# Substitutions in a minibinder against a DUF177 domain-containing protein

The target is a DUF177 domain-containing protein from Ignavibacteriota.

Target sequence: MAIKFNIGTLNEGSQTLELISDEKELGIGEGFLKEPLAISLELFKTTHQLDLKANINGTIFLECDRCLEKFEKKFNTSFQLIFVQQTHREEAFSEEEIRTYSPHMKSVDITTDIKEAVILTVPMKKLPDEKPDGSCSWCGRTKDFWKDILVEKSDDDD

Starting binder sequence: QPERVTVLARIDRNGRIRLRARVEGPNLSRREVRRRRNQARAIARRLLRRFGIRIRIERAAGGYPRIRVPRDVEVRAFTDDNGTKYVQIQI

Here is the predicted structure of the unmutated complex.
């Protein structure tokens, strides 16, 4: 299962592709996504090069680090790739965003790029957003609620 | 308020490391984003050399010493459903 397309079948110039991809196609983990990802690809093709901009919208499930309840986090993220035909030399600043493809086989696979872009949206501290008053937007608990429970907490540097 | 930079390292079965960075922050130009990504990857590669070497030593020798991570850096490691090892670093 893969997110693939053939560069050779693309018309030159600008075009947009809209894709839906689920967690199984991505290999990102069962129960990780609330629903399939909405992926928009903006493509600009020339004779020997394809510029690809991906925009990804989705919702992931996370376990709150404070109350341990499961919550949802909507995300939007994007990345860019440049595919250069193997016989064409390209001097680019970021080598990790530049890929080559064979003049005989022009299929490209962006499954891992999409998967990793999604993984990068996972915060290190898994907490829902706060409302302006400082309460949790998911469970509603306030900072005062936590003061009563966390009064015995030691220094985090232990 | 402060800008946030996160790096995801994929470690393949040969021990090769591929880095992807995400920069979050208001009003950053494309040049500034590129520079911060490159800086973050360099920092992450230096940190991963310490972790990566110890991970390889751990597999060969069966143990590793504790490593002190700077206070401003958060790290987590995990393995996906395909067995691919990842290390995520927030700088």

All structures and outcomes described here are model predictions, and none has been measured experimentally.

Step 1. The starting binder is the first template, the best design so far. It receives Y to R at position 86, in strand 4, where the tyrosine packs against and hydrogen-bonds to target E116. The variant underperforms in silico and is dropped. R86 forms a salt bridge with E116 and touches target I119, but its charge lies near target K115, which may cancel the benefit.

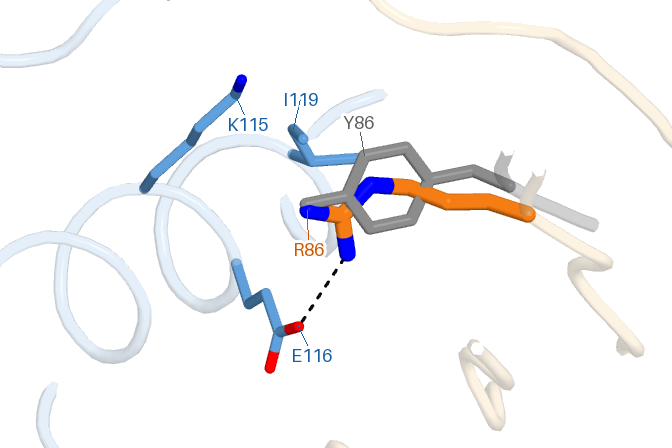
Y to R at position 86 beside target K115, E116 and I119, with the old side chain gray, the new one orange and target residues blue. Dashes in these pictures mark polar contacts in a single prediction; a bond that most other predictions lack is treated as absent in the text.

Step 2. The substitutions are L to H at position 8 (strand 1) and R to K at position 20 (strand 2). L8 packs against target helix residues E116, I119 and L120. R20 forms salt bridges with target D113 and E116, touches L120 and lies near target R99. The pair is predicted to weaken binding greatly and is discarded. No reliable pose emerges. Lysine keeps the charge but may not bridge two carboxylates as arginine does, though histidine could also be responsible.

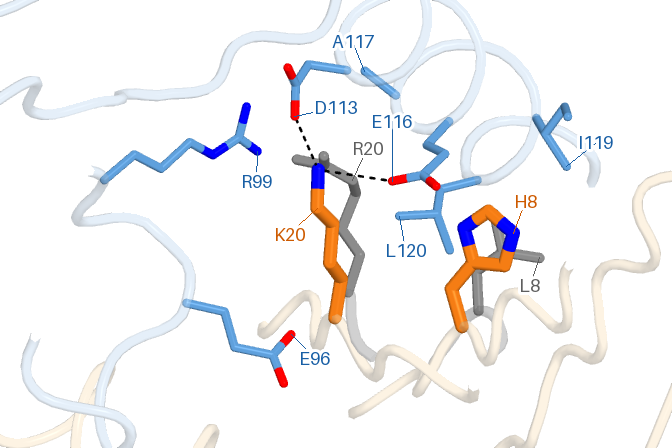
L to H at position 8 and R to K at position 20, with target D113, E116, I119 and L120.

Step 3. L to F at position 8, against the target helix, accompanies L to K at position 19, a strand 2 residue that grazes target E96. This variant underperforms badly in silico, so the template stands. Its placement is uncertain. The ring may crowd the helix, or the lysine may disturb the binder's fold.

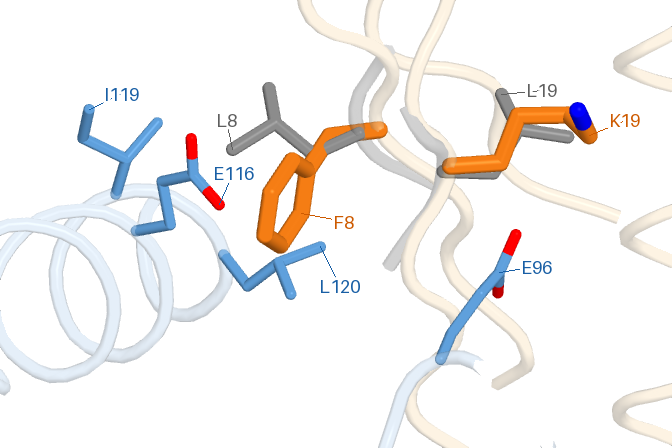
L to F at position 8 and L to K at position 19, overlaid on the earlier pose with target E96, E116, I119 and L120.

Step 4. L to S at position 8 is paired with R to D at position 18, in strand 2, whose arginine lies near the like-charged target R99. Predicted binding is far weaker, and neither substitution is kept. The model cannot place the binder with confidence. Any relief of repulsion may be outweighed by serine's short reach toward target L120.

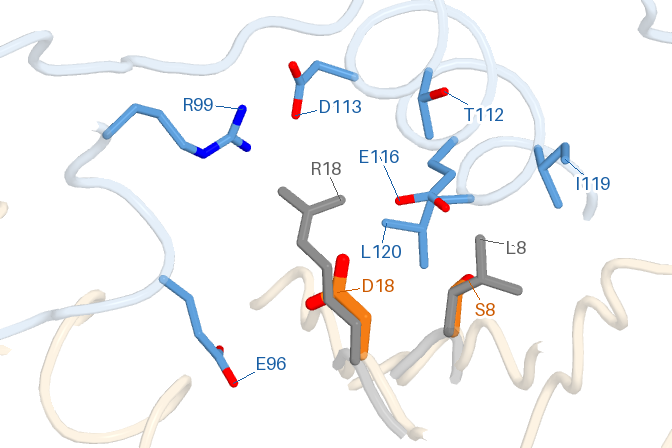
L to S at position 8 and R to D at position 18, overlaid on the earlier pose with target R99, E116, I119 and L120.

Step 5. R to F at position 20 replaces the partner of target D113 and E116, while E to A at position 74 changes a loop residue skimming target M124 and K125. The design underperforms by a wide margin in silico and is set aside. No dependable pose is found. Phenylalanine cannot form salt bridges, a likely cause, although its effect is not isolated.

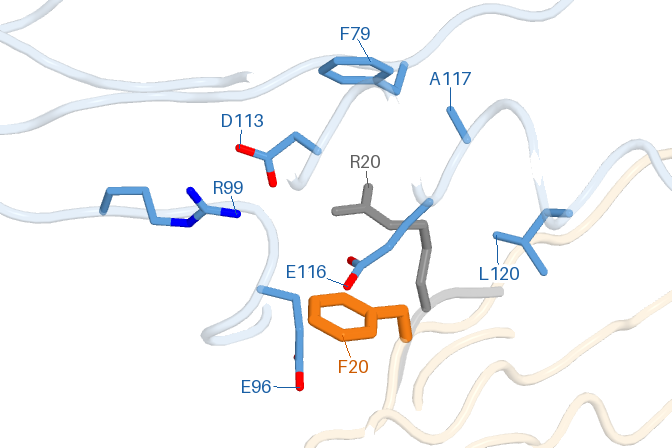
R to F at position 20, with target R99, D113, E116 and L120.

Step 6. L to Q at position 8 comes with R to K at position 41, in helix 1, where arginine forms salt bridges with target E96 and E97. Predicted binding is about the same, and the template is retained. K41 keeps both bridges, while Q8 packs only on target L120. Glutamine may be long and slim enough to stand in for leucine. New hydrogen bonds from binder R22 and R76 to the target backbone may also compensate.

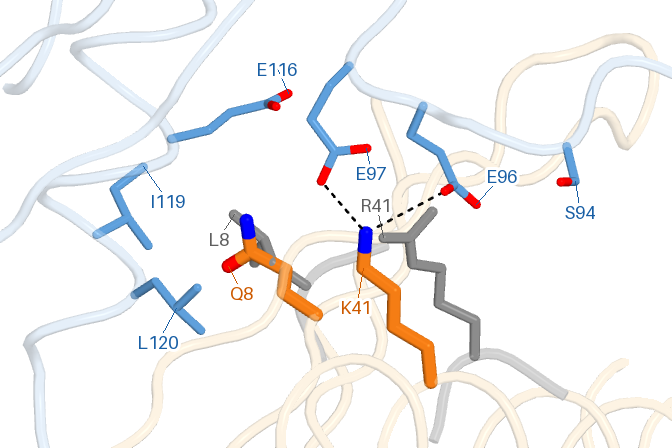
L to Q at position 8 and R to K at position 41, with target E96, E97, E116, I119 and L120.

Step 7. R to K at position 41, facing target E96 and E97, is now joined by R to E at position 76, a strand 3 residue resting on target M124. The variant matches the template in silico and does not replace it. K41 only brushes target E95, and E76 scarcely reaches M124, suggesting that neither arginine is essential.

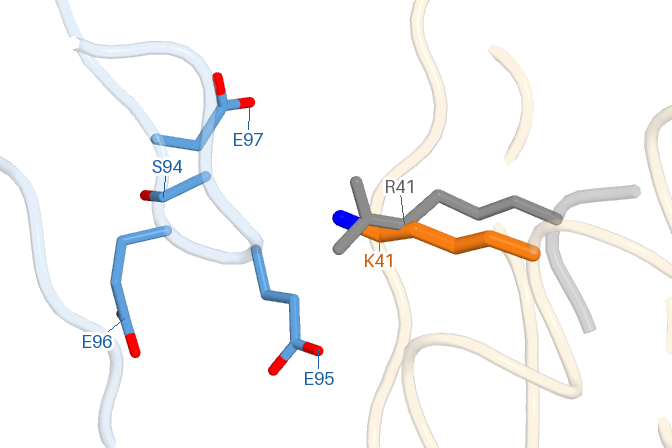
R to K at position 41, with target E95, E96 and E97.

Step 8. R to A at position 22 shortens a strand 2 side chain lying on target L120 and T121, and Y to F at position 86 removes the hydroxyl bonded to target E116. Together they are predicted to weaken binding sharply and are abandoned. The pose is unreliable, and either loss could account for the result.

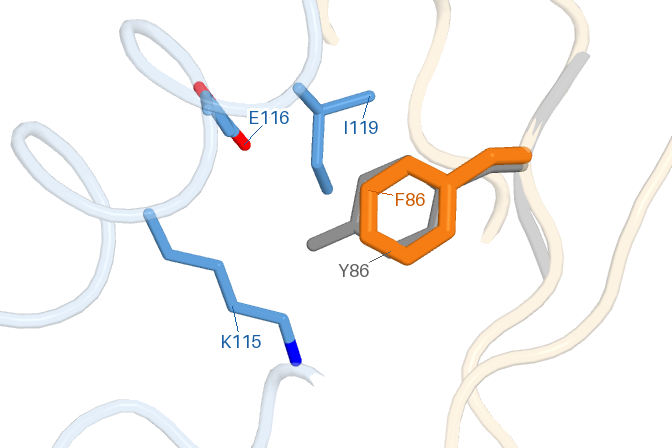
Y to F at position 86, with target K115, E116 and I119.

Step 9. R to Y at position 71 alters a loop residue with no consistent target contact. Performance in silico is essentially unchanged, as is the template. The tyrosine likewise finds no steady partner, which probably explains the indifference.

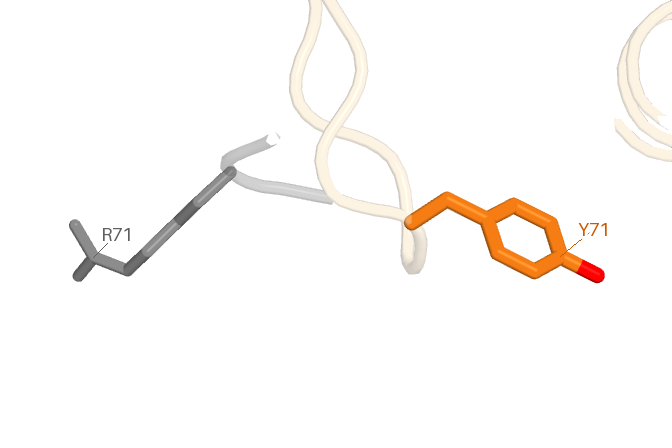
R to Y at position 71, with the old binder overlaid on the new pose and no target residue near enough to draw.

Step 10. Strand 2 receives R to H at position 18, near target R99, and R to I at position 20, opposite target D113 and E116. The variant falls far below the template in silico and is dropped. No trustworthy pose results. Isoleucine could suit target L120 but offers the acids nothing, and the histidine's share of the effect is unknown.

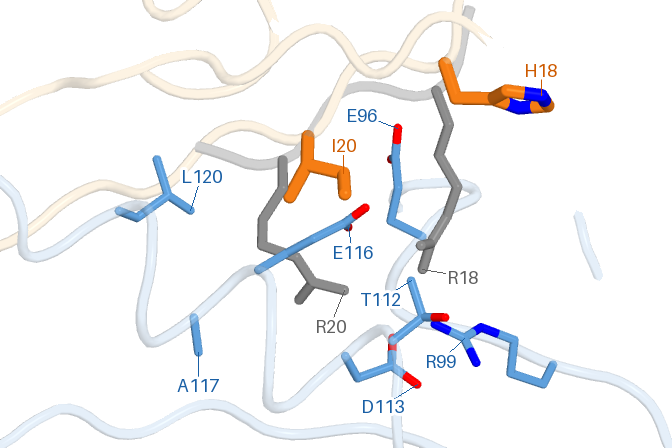
R to H at position 18 and R to I at position 20, with target R99, D113, E116 and L120.

Step 11. L to A at position 8 trims the side chain on target E116, I119 and L120, and R to E at position 71 reverses a charge away from the interface. The pair is predicted to weaken binding severely and is not kept. The binder has no well-defined placement. Since position 71 tolerates tyrosine, lost packing at position 8 is the likelier cause, though charge reversal may contribute.

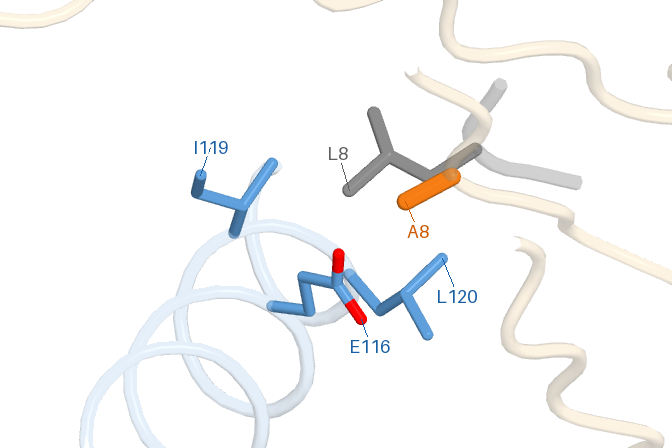
L to A at position 8, with target E116, I119 and L120.

Step 12. Two loops change, through P to R at position 65, which has no steady target contact, and D to A at position 81, which grazes target G29 and E30. The design outperforms the template in silico and replaces it. A81 packs on target G27 and forms a backbone-to-backbone hydrogen bond with it, while R65 stays unengaged. Removing an acid near E30 may let the loop approach, but neither substitution is tested alone.

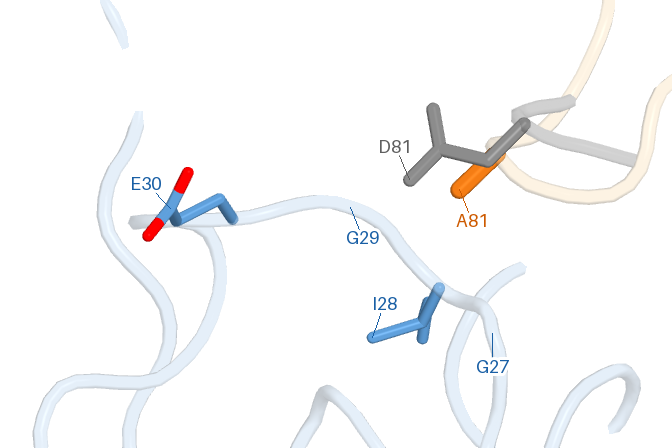
D to A at position 81, with target G27, I28, G29 and E30.

Step 13. E to D at position 74 shortens the residue skimming target M124 and K125, and D to S at position 80, in strand 3, replaces a salt-bridge partner of target K115. Predicted binding barely moves, so the template stays. D74 packs on M124, and both S80 and binder N82 hydrogen-bond to K115, perhaps making up for the bridge.

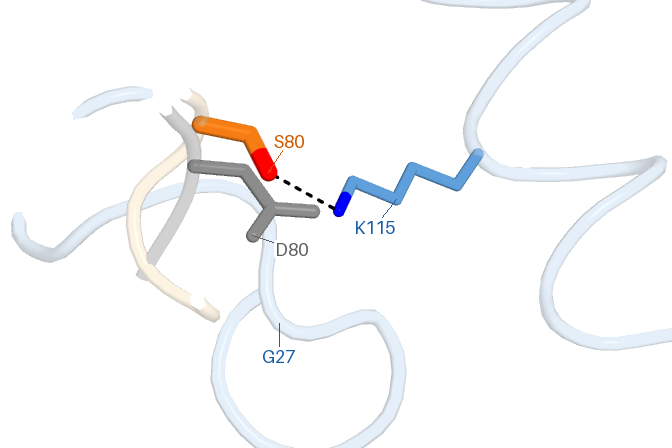
D to S at position 80, with target G27 and K115.

Step 14. R to Q at position 20, opposite target D113 and E116, is combined with N to Q at position 82, a loop residue just reaching target L26, G27 and K115. The variant underperforms heavily in silico and is discarded. Q82 hydrogen-bonds to K115, but Q20 holds only a hydrogen bond to E116. Losing both salt bridges and the packing on target L120 probably dominates.

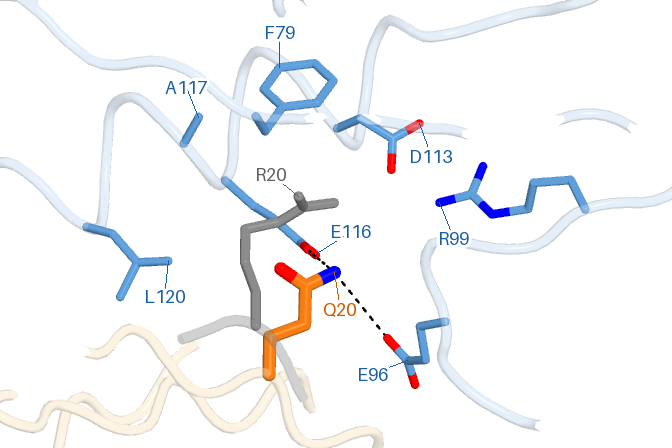
R to Q at position 20, with target R99, D113, E116 and L120.

Step 15. R to Q at position 76 changes a residue that packs on target M124 and, in this template, lies near the like-charged target K126. The substitution is predicted to strengthen binding and enters the template. Q76 keeps the packing and hydrogen-bonds to K126 and to the backbone of target V122 and P123. Binder Y64 also settles against target F32, V122 and K126. The amide probably helps by both easing repulsion and donating and accepting hydrogen bonds, since glutamate in step 7 also removes the positive charge but brings no gain.

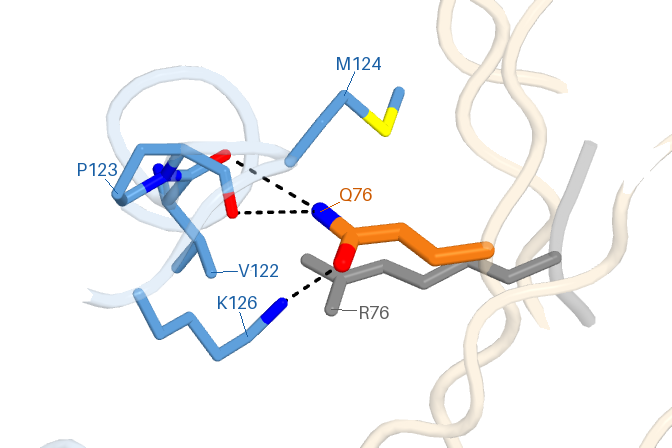
R to Q at position 76, with target V122, P123, M124 and K126.

Step 16. R to F at position 37, in helix 1, replaces a salt-bridge partner of target E97, and Y to N at position 86 removes a ring now packed on target E116 and I119. Predicted binding weakens greatly, and the template is retained. Without a credible pose, the lost charge and the lost ring cannot be separated.

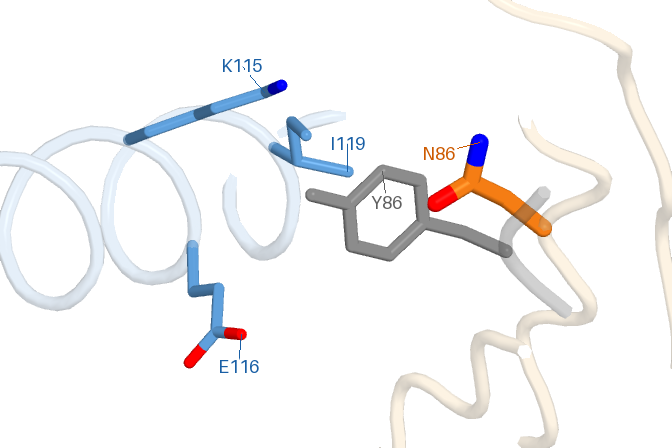
Y to N at position 86, with target K115, E116 and I119.

Step 17. R to Q at position 22 accompanies A to G at position 81. R22 packs on target L120 and T121 and hydrogen-bonds to target T77 and the L120 backbone, while A81 lies on target G27. The variant is level with the template in silico and is not adopted. Q22 still covers L120, and G81 keeps the backbone bond to G27, which may be all these positions need.

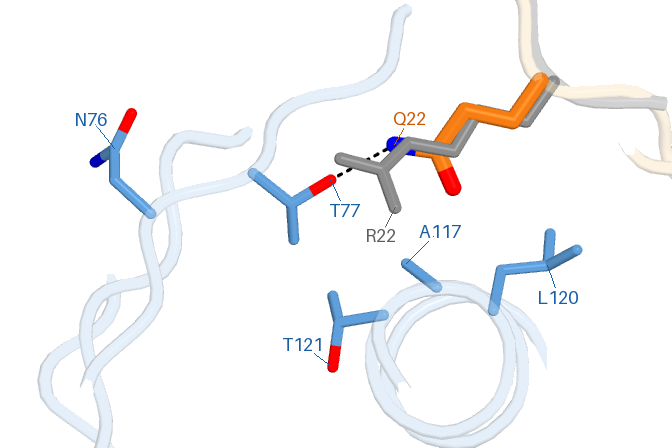
R to Q at position 22, with target T77, L120 and T121.

Step 18. R to E at position 13 changes a loop residue without steady target contact, and V to S at position 75 changes a strand 3 residue grazing target M124. The pair outperforms the template in silico and is carried forward. Neither new residue gains a contact. Binder Y86 regains its hydrogen bond to target E116, while binder T6 and Y64 lose some packing, so the contacts do not clearly explain the result.

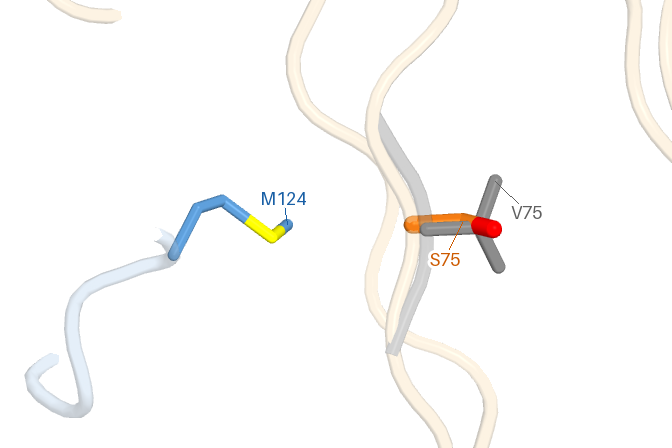
V to S at position 75, with target M124.

The best design overall comes from step 18 and far outperforms the starting binder in silico, with a confidently modelled interface. It carries R to E at position 13, P to R at position 65, V to S at position 75, R to Q at position 76 and D to A at position 81.

Final binder sequence: QPERVTVLARIDENGRIRLRARVEGPNLSRREVRRRRNQARAIARRLLRRFGIRIRIERAAGGYRRIRVPRDVESQAFTDANGTKYVQIQI

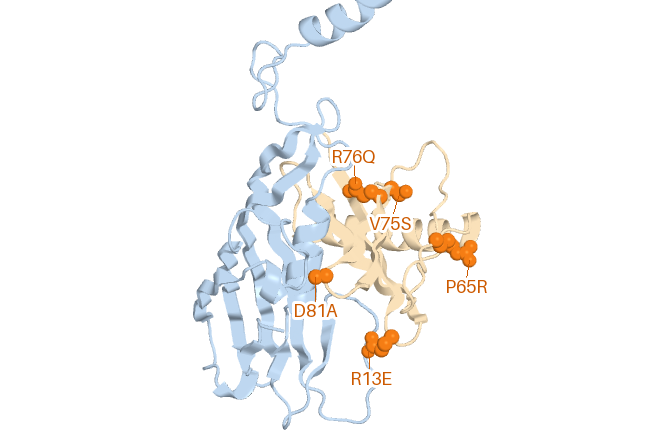
The final complex, with the target pale blue, the binder pale orange and side chains that differ from the start as orange spheres.

On the target helix, the predictions favor arginine at binder position 20 to bridge D113 and E116, with binder R10 also pairing with E116. They favor tyrosine at position 86 against target E116 and I119, and medium or long side chains over target L120: leucine at position 8 and arginine at position 22, with glutamine tolerated at either. Binder R37 and R41 supply positive charge to target E97.

Along the target loop from V122 to K126, the predictions favor neutral amides, with binder Q76 and Q88 bonding to the backbone and, together with Q90, covering M124. Near target G27 they favor a small, uncharged residue at position 81. Beside it, binder F78 packs on target I28, F32 and I119, and position 80 offers target K115 an acid or a hydroxyl.

The predictions disfavor replacing binder R20 or Y86, and placing very small or ring-bearing side chains at position 8. Most of that evidence comes from paired substitutions, so individual effects remain inferred. Positive charge close to target K115 or K126 also appears best avoided.